Student: One leucine sits on a strand in the middle of this site on the target, a DUF559 domain-containing protein from Caulobacterales. The target sequence is: MNRTALARRLRQRQTFAEKALWTLVRNRRLGGFKFQRQAVIDRYIVDFVCESAKVIVELDGAAHDGREEHDANRARILEPCGYLVLRFRNEQVLVDPGGTTDEILTVLRMGRA

The starting minibinder is: EWERLFRLYRRSRNPEIAVFARIARALNRRLQNRGGRPGRSRRRLRRIYQQAKRILMRLARREQ

This is the structural model for those sequences.
């Protein structure tokens, strides 16, 4: 498989996971919380954000990627903006979407009065 | 210690401070009460807890 075909397959997996999660959170379906996708926060575009709870949800493509430096830079910008960042692997979302949303909902409810 | 601080900040009139104090307190209690069984879910909760603490303390410092 050449690099172009590999890149296309990786992008498709990320897109499918994003669509799957969006289906579960759109229209206040997850605990009545309002989510937006592909939202701009500072200089970053985030996969999903619940503004009222100040929670960002990001989906990562590779379990063995080793992008700790990139993730640290992103958190360094988003945390000072007042957002809690939850990261899930694409495969976790695809294999266990209900468990993924249960974890998200648990955190969302912790901030409610 | 941390529990006392979180309980104090939950009463903050700054809604962002109050939200993150509630999150941090809930996670602190959950991490203490689960019997110490490690796993992917527990590691994620610990990371979120540290995040919430950092955000809370940054917001609290800006209030000063």
């Amino acid at each position: 498989m050449n690099r172009t075909a590999l890149a296309r397959r990786l992008r498709q997996r990320q897109t499918f996971a994003e669509k799957a999660l969006w289906t579960l959170v759109r229209n206040r379906r997850l605990g009545g919380f309002k989510f937006q996708r592909q939202a701009v926060i500072d200089r970053y575009i985030v996969d999903f954000v619940c503004e009222s709870a100040k929670v960002i949800v990001e989906l990562d493509g590779a379990a063995h990627d080793g992008r700790e430096e990139h993730d640290a830079n992103r958190a360094r910008i988003l945390e000072p903006c007042g957002y809690l960042v939850l990261r899930f692997r694409n495969e976790q979302v695809l294999v266990d979407p209900g468990g993924t949303t249960d974890e998200i909902l648990t955190v969302l409810r912790m901030g409610r009065a | 210690e941390w529990e006392r601080l979180f309980r104090l900040y939950r009463r903050s009139r700054n809604p962002e401070i109050a939200v993150f104090a509630r999150i941090a307190r809930a996670l602190n209690r959950r991490l203490q009460n689960r019997g110490g069984r490690p796993g992917r879910s527990r590691r994620r909760l610990r990371r979120i807890y540290q995040q919430a603490k950092r955000i809370l303390m940054r917001l609290a410092r800006r209030e000063q």

How do they meet?

Tutor: That leucine is target L84. The binder's second and third helices cover it, reaching target M110 on one side and E79 on the other. Every structure and binding outcome here comes from computation, not experiment.

Student: Do the binder mutations V19M, F20L, R22M and R47F weaken or strengthen its grip?

Tutor: They weaken it greatly, the prediction says, leaving no reliable pose. In the baseline, our best design so far, F20 lies against target K54, G82 and L84, while R22 hydrogen-bonds to the backbone of target G111. Methionine cannot replace that bond, though any of the four mutations could contribute.

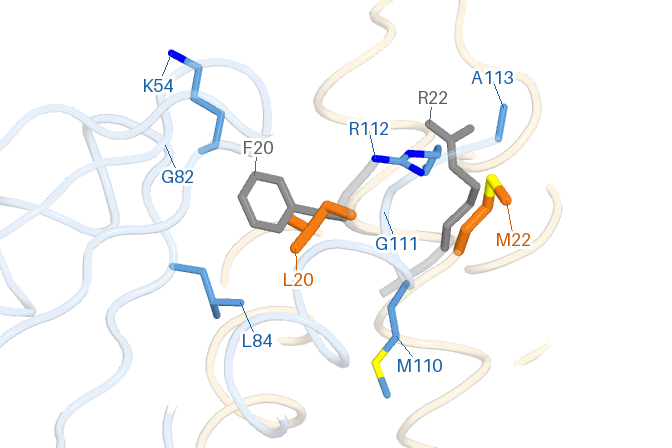
R22M and F20L overlaid on the baseline pose near target L84 and G111, with old side chains gray, new ones orange and target residues blue. The close-ups each come from a single predicted structure, whose polar contacts are dashed; the discussion ignores those that don't recur across predictions.

Student: Do I23Y, R30W, A52Y and R54H improve binding?

Tutor: No, predicted binding is far worse, with no dependable pose. Binder I23 nestles among target L84, M110 and G111, where tyrosine may be too bulky. Histidine is also a poor substitute for binder R54 in its salt bridge to target E79.

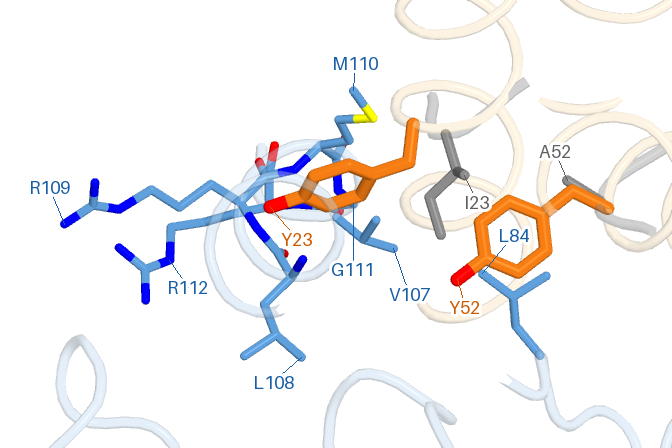
I23Y and A52Y overlaid on the baseline pose, with target L84, M110 and G111.

Student: I'm worried V19I, F20H, L45A and Q51S might wreck binding. Should I be?

Tutor: Yes, it is predicted to worsen sharply, and the binder sits differently. Binder Q51 originally hydrogen-bonds to the backbone of target V85. Now S51 and H20 only graze target M110, and I19 meets target D102 and E103.

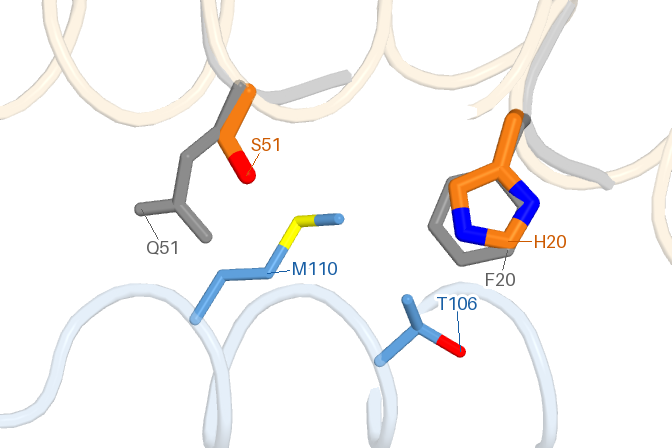
Q51S and F20H near target T106 and M110, with the old binder overlaid on the variant's pose.

Student: Do Q51H and I55V loosen or tighten the grip?

Tutor: They loosen it greatly in the model, and no convincing pose emerges. Both original residues, on the third helix, touch target E79 and L84. Histidine may miss glutamine's backbone bond, and valine offers less surface, but their effects can't be separated.

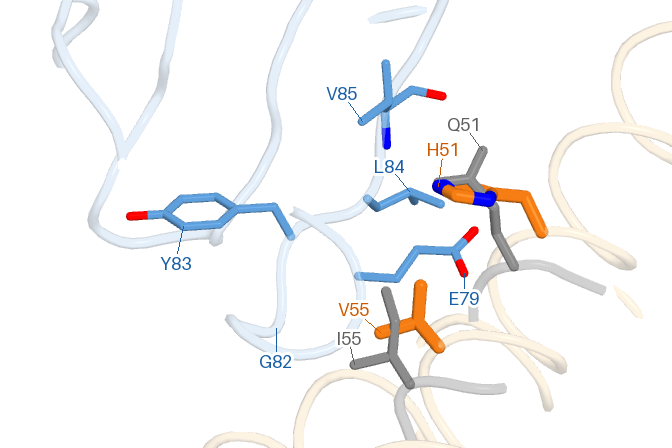
Q51H and I55V beside target E79, L84 and V85.

Student: Does F20N improve binding?

Tutor: Yes, predicted binding improves, and this becomes the baseline. The ring's packing against target K54, G82 and L84 gives way to a hydrogen bond with the G82 backbone. Glycine leaves its backbone accessible, which probably suits a short amide. Nearby, binder V19 gains contact with target A53.

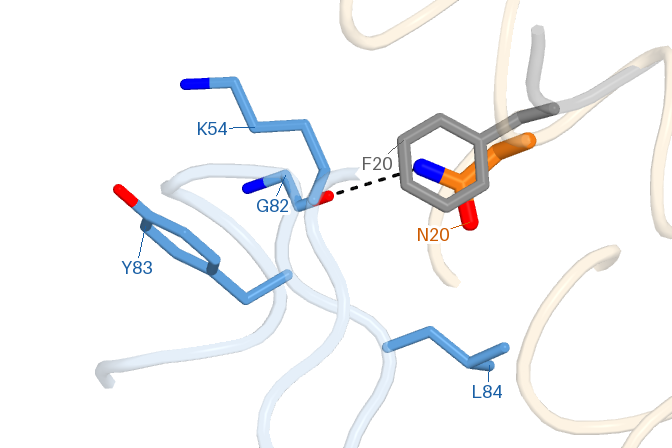
F20N beside target K54, G82 and L84.

Student: Should I worry about Q51S by itself?

Tutor: Yes, binding is predicted to worsen. Glutamine packs against target L84 and V85 and bonds to the V85 backbone, whereas serine just brushes target E79 and L84. It seems too short to reach the strand.

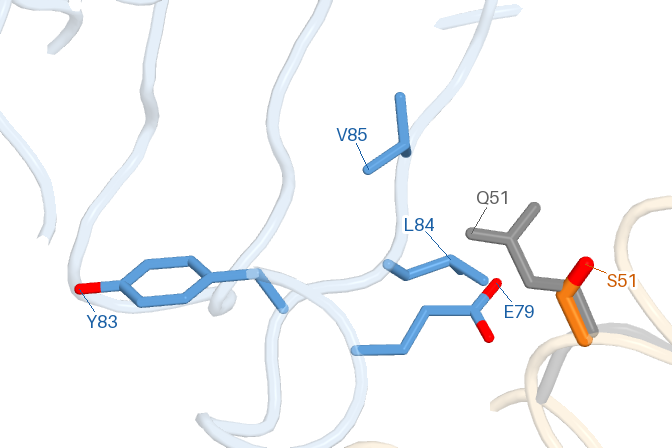
Q51S beside target E79, L84 and V85.

Student: Do R22A, A26Q, R54D and R62G weaken or strengthen the hold?

Tutor: They weaken the predicted hold considerably, and the pose changes. The three binder arginines lose their links to the target's G111 backbone, E79 side chain and P80 backbone, respectively. Binder Q26 makes new hydrogen bonds to target R87 and E103, apparently without compensating.

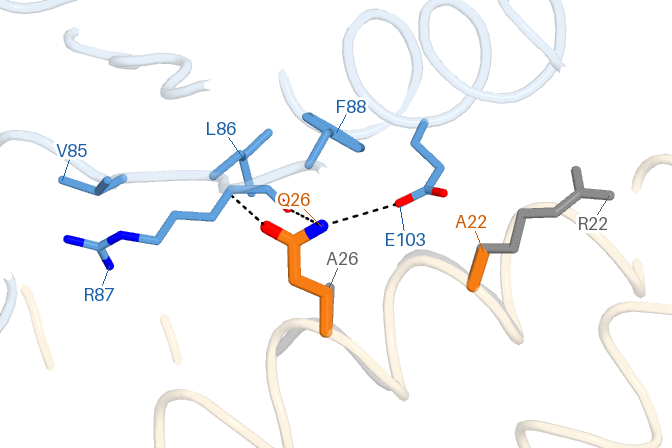
A26Q and R22A near target R87 and E103, with the old binder overlaid on the variant's pose.

Student: Is binding better with E16R, N20Q, R30E and Q51H?

Tutor: No, it is computed to be far worse, without a trustworthy pose. Binder E16 pairs with target K54, which arginine could repel. The variant also alters both amides that bond to the backbone at target G82 and V85, so there are several suspects.

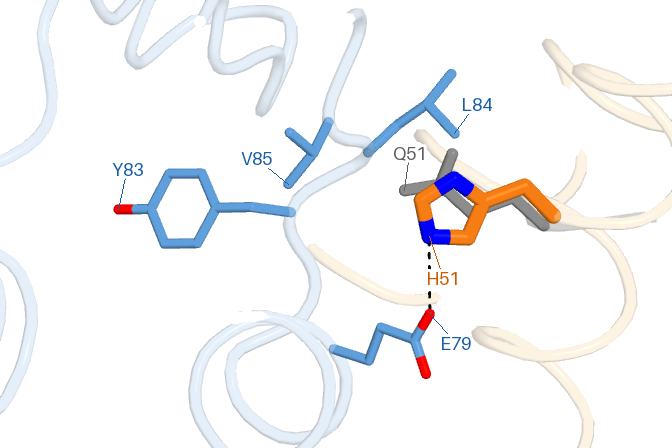
Q51H beside target E79, L84 and V85.

Student: Could E16L, L27W, R44M and R62Q wreck binding?

Tutor: Yes, a large loss is predicted, and the pose is uncertain. Leucine and methionine cannot keep the salt bridges to target K54 and E103. Tryptophan may also crowd target M110, where binder L27 rests.

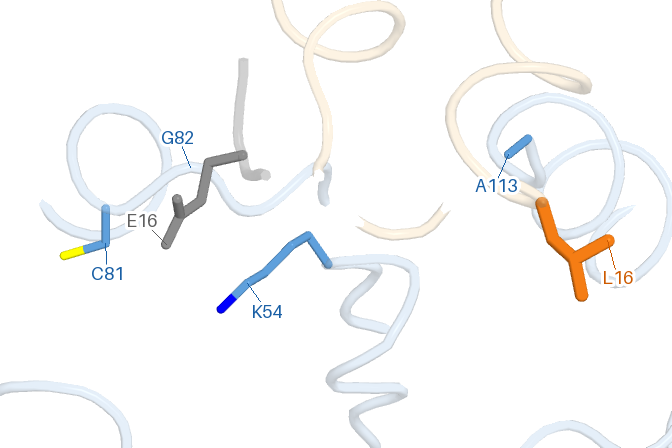
E16L overlaid on the baseline pose near target K54 and G82.

Student: Does Q51F weaken or strengthen the grip?

Tutor: It weakens the modelled grip drastically, leaving no reliable pose. Phenylalanine is hydrophobic like target L84, but cannot hydrogen-bond to the target's V85 backbone. With serine also worse, I infer that this position needs both reach and a polar tip.

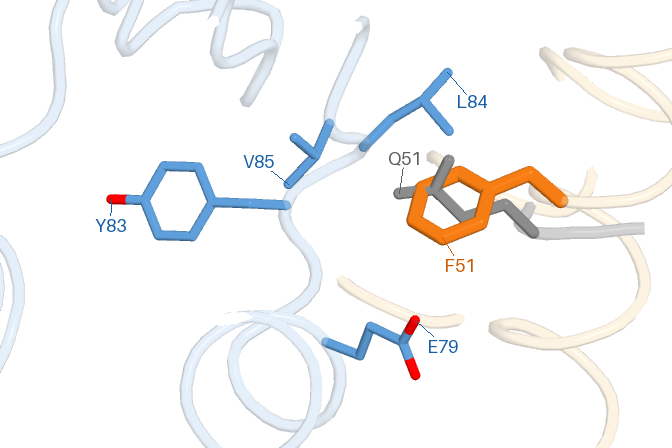
Q51F beside target L84 and V85.

Student: Do L27H and I55Y improve binding?

Tutor: No, the prediction is much worse, with no settled pose. Binder L27 touches target M110, and binder I55 fits against target E79, G82 and L84. Rings with polar groups may suit these spots less well than aliphatic side chains do.

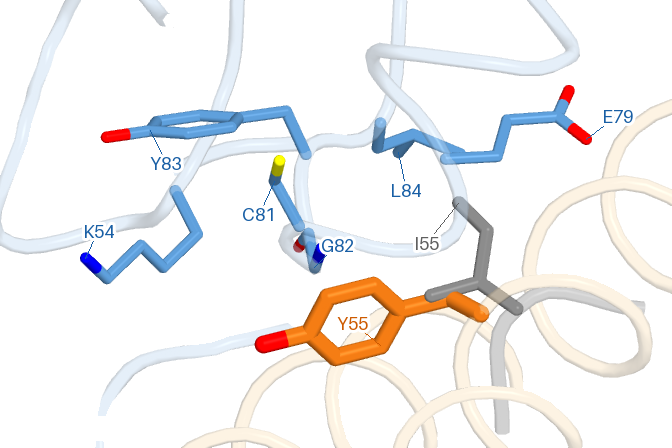
I55Y overlaid on the baseline pose near target E79, G82 and L84.

Student: Should N20A, R44Q, I48R and R58I worry me?

Tutor: Yes, predicted binding falls steeply, and no pose is convincing. The mutations remove the groups that bond to target G82 and form salt bridges with target E103 and E79. I48R also puts a charge where isoleucine covers target L84 and L86, which is probably costly.

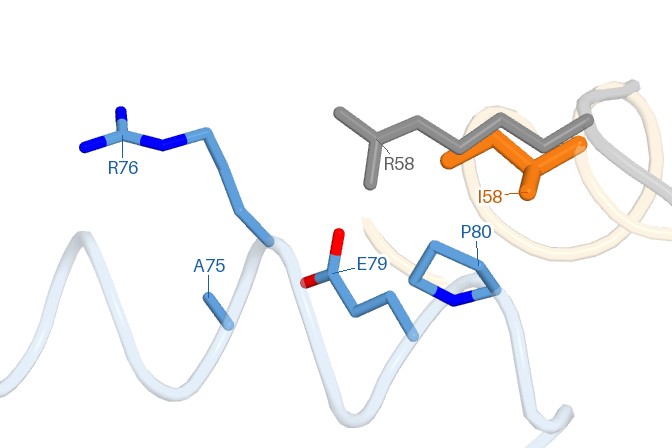
R58I overlaid on the baseline pose near target E79 and P80.

Student: Do V19I and N33R loosen or tighten the hold?

Tutor: They are predicted to tighten it, and both join the baseline. Binder I19 touches target A53 just as valine does, and binder loop position 33 has no lasting target contact either way. The contacts don't explain the gain.

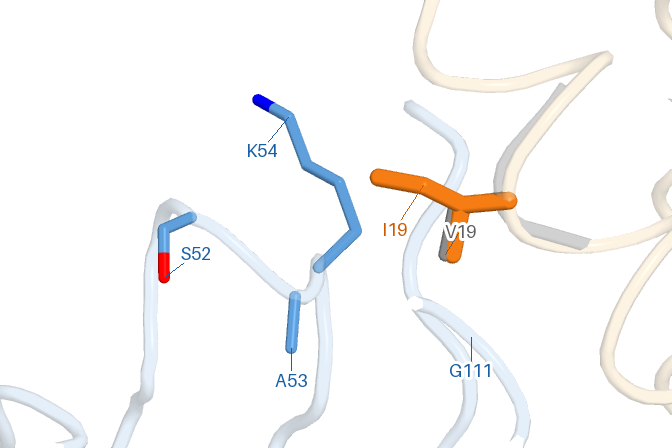
V19I beside target A53 and K54.

Student: Do S12D and R47E improve binding?

Tutor: No, they make predicted binding worse. Neither position consistently touches the target, before or after. Elsewhere, binder R44 loses its packing against target F88 while a few other contacts form. The added negative charge might matter, but the cause is unclear.

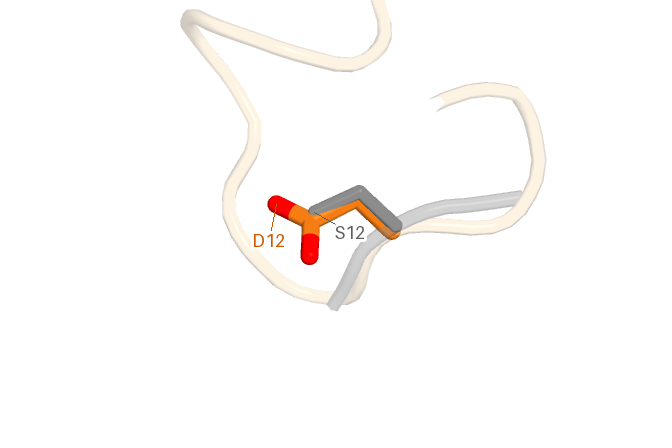
S12D, with no target residue close enough to draw.

Student: I'm worried about R4A, R11H, E16A and R34P. Should I be?

Tutor: No, they should enhance binding, by the prediction, and all enter the baseline. Only position 16 makes steady contact: alanine gives up the salt bridge to target K54 but still touches target G82, while binder I19 now packs against that lysine. The bridge looks dispensable here, though no single mutation can take the credit.

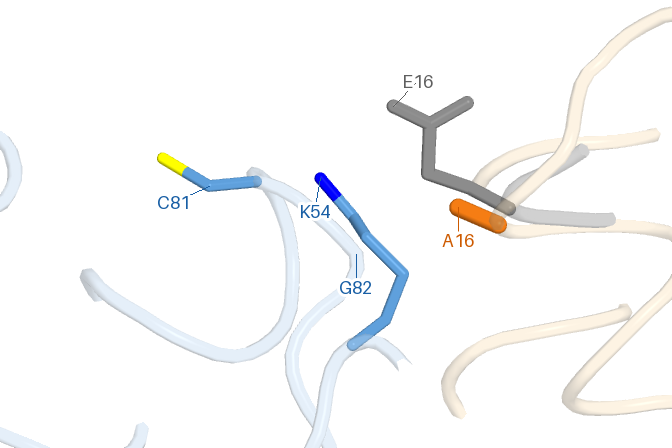
E16A beside target K54 and G82.

Student: Does I55H weaken or strengthen the grip?

Tutor: It weakens the predicted grip. Histidine keeps isoleucine's contacts with target E79, G82 and L84 and adds target Y83, but binder R62 loses its bond to the target's P80 backbone. Despite new hydrogen bonds to target E103 and Q92 elsewhere, a polar ring seems a poorer fit over the leucine.

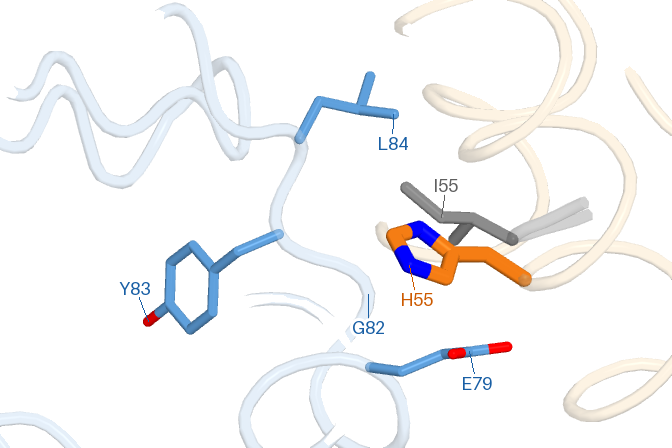
I55H beside target E79, G82, Y83 and L84.

Student: Which design is best overall?

Tutor: The one carrying R4A, R11H, E16A, V19I, F20N, N33R and R34P. Its interface is confidently modelled, and it is predicted to bind far better than the start: EWEALFRLYRHSRNPAIAINARIARALNRRLQRPGGRPGRSRRRLRRIYQQAKRILMRLARREQ

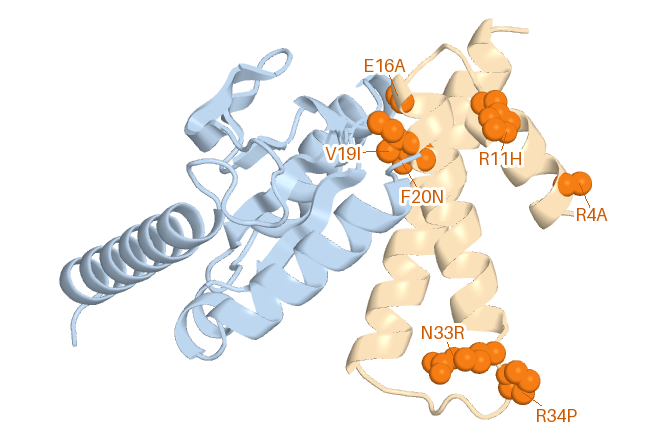
The final complex, with the target pale blue, the binder pale orange and side chains that differ from the start as orange spheres.

Student: So what does this target want from a binder?

Tutor: The predictions favor aliphatic side chains over target L84, L86 and M110, supplied by binder I23, A26, L27, I48 and I55. They also favor amides that reach exposed target backbone: binder N20 to G82, and binder Q51 to V85. Single mutations give the clearest support for N20, Q51 and I55.

Around that core, the best design keeps binder R44 and R54 paired with target E103 and E79, and binder R22 and R62 bonded to the backbone at target G111 and P80. These arginines change only alongside other mutations, so their individual worth is less certain.

The predictions argue against shortening binder Q51 or replacing it or I55 with a ring. More tentatively, they discourage putting bulk or charge in the hydrophobic patch and removing the arginines around it.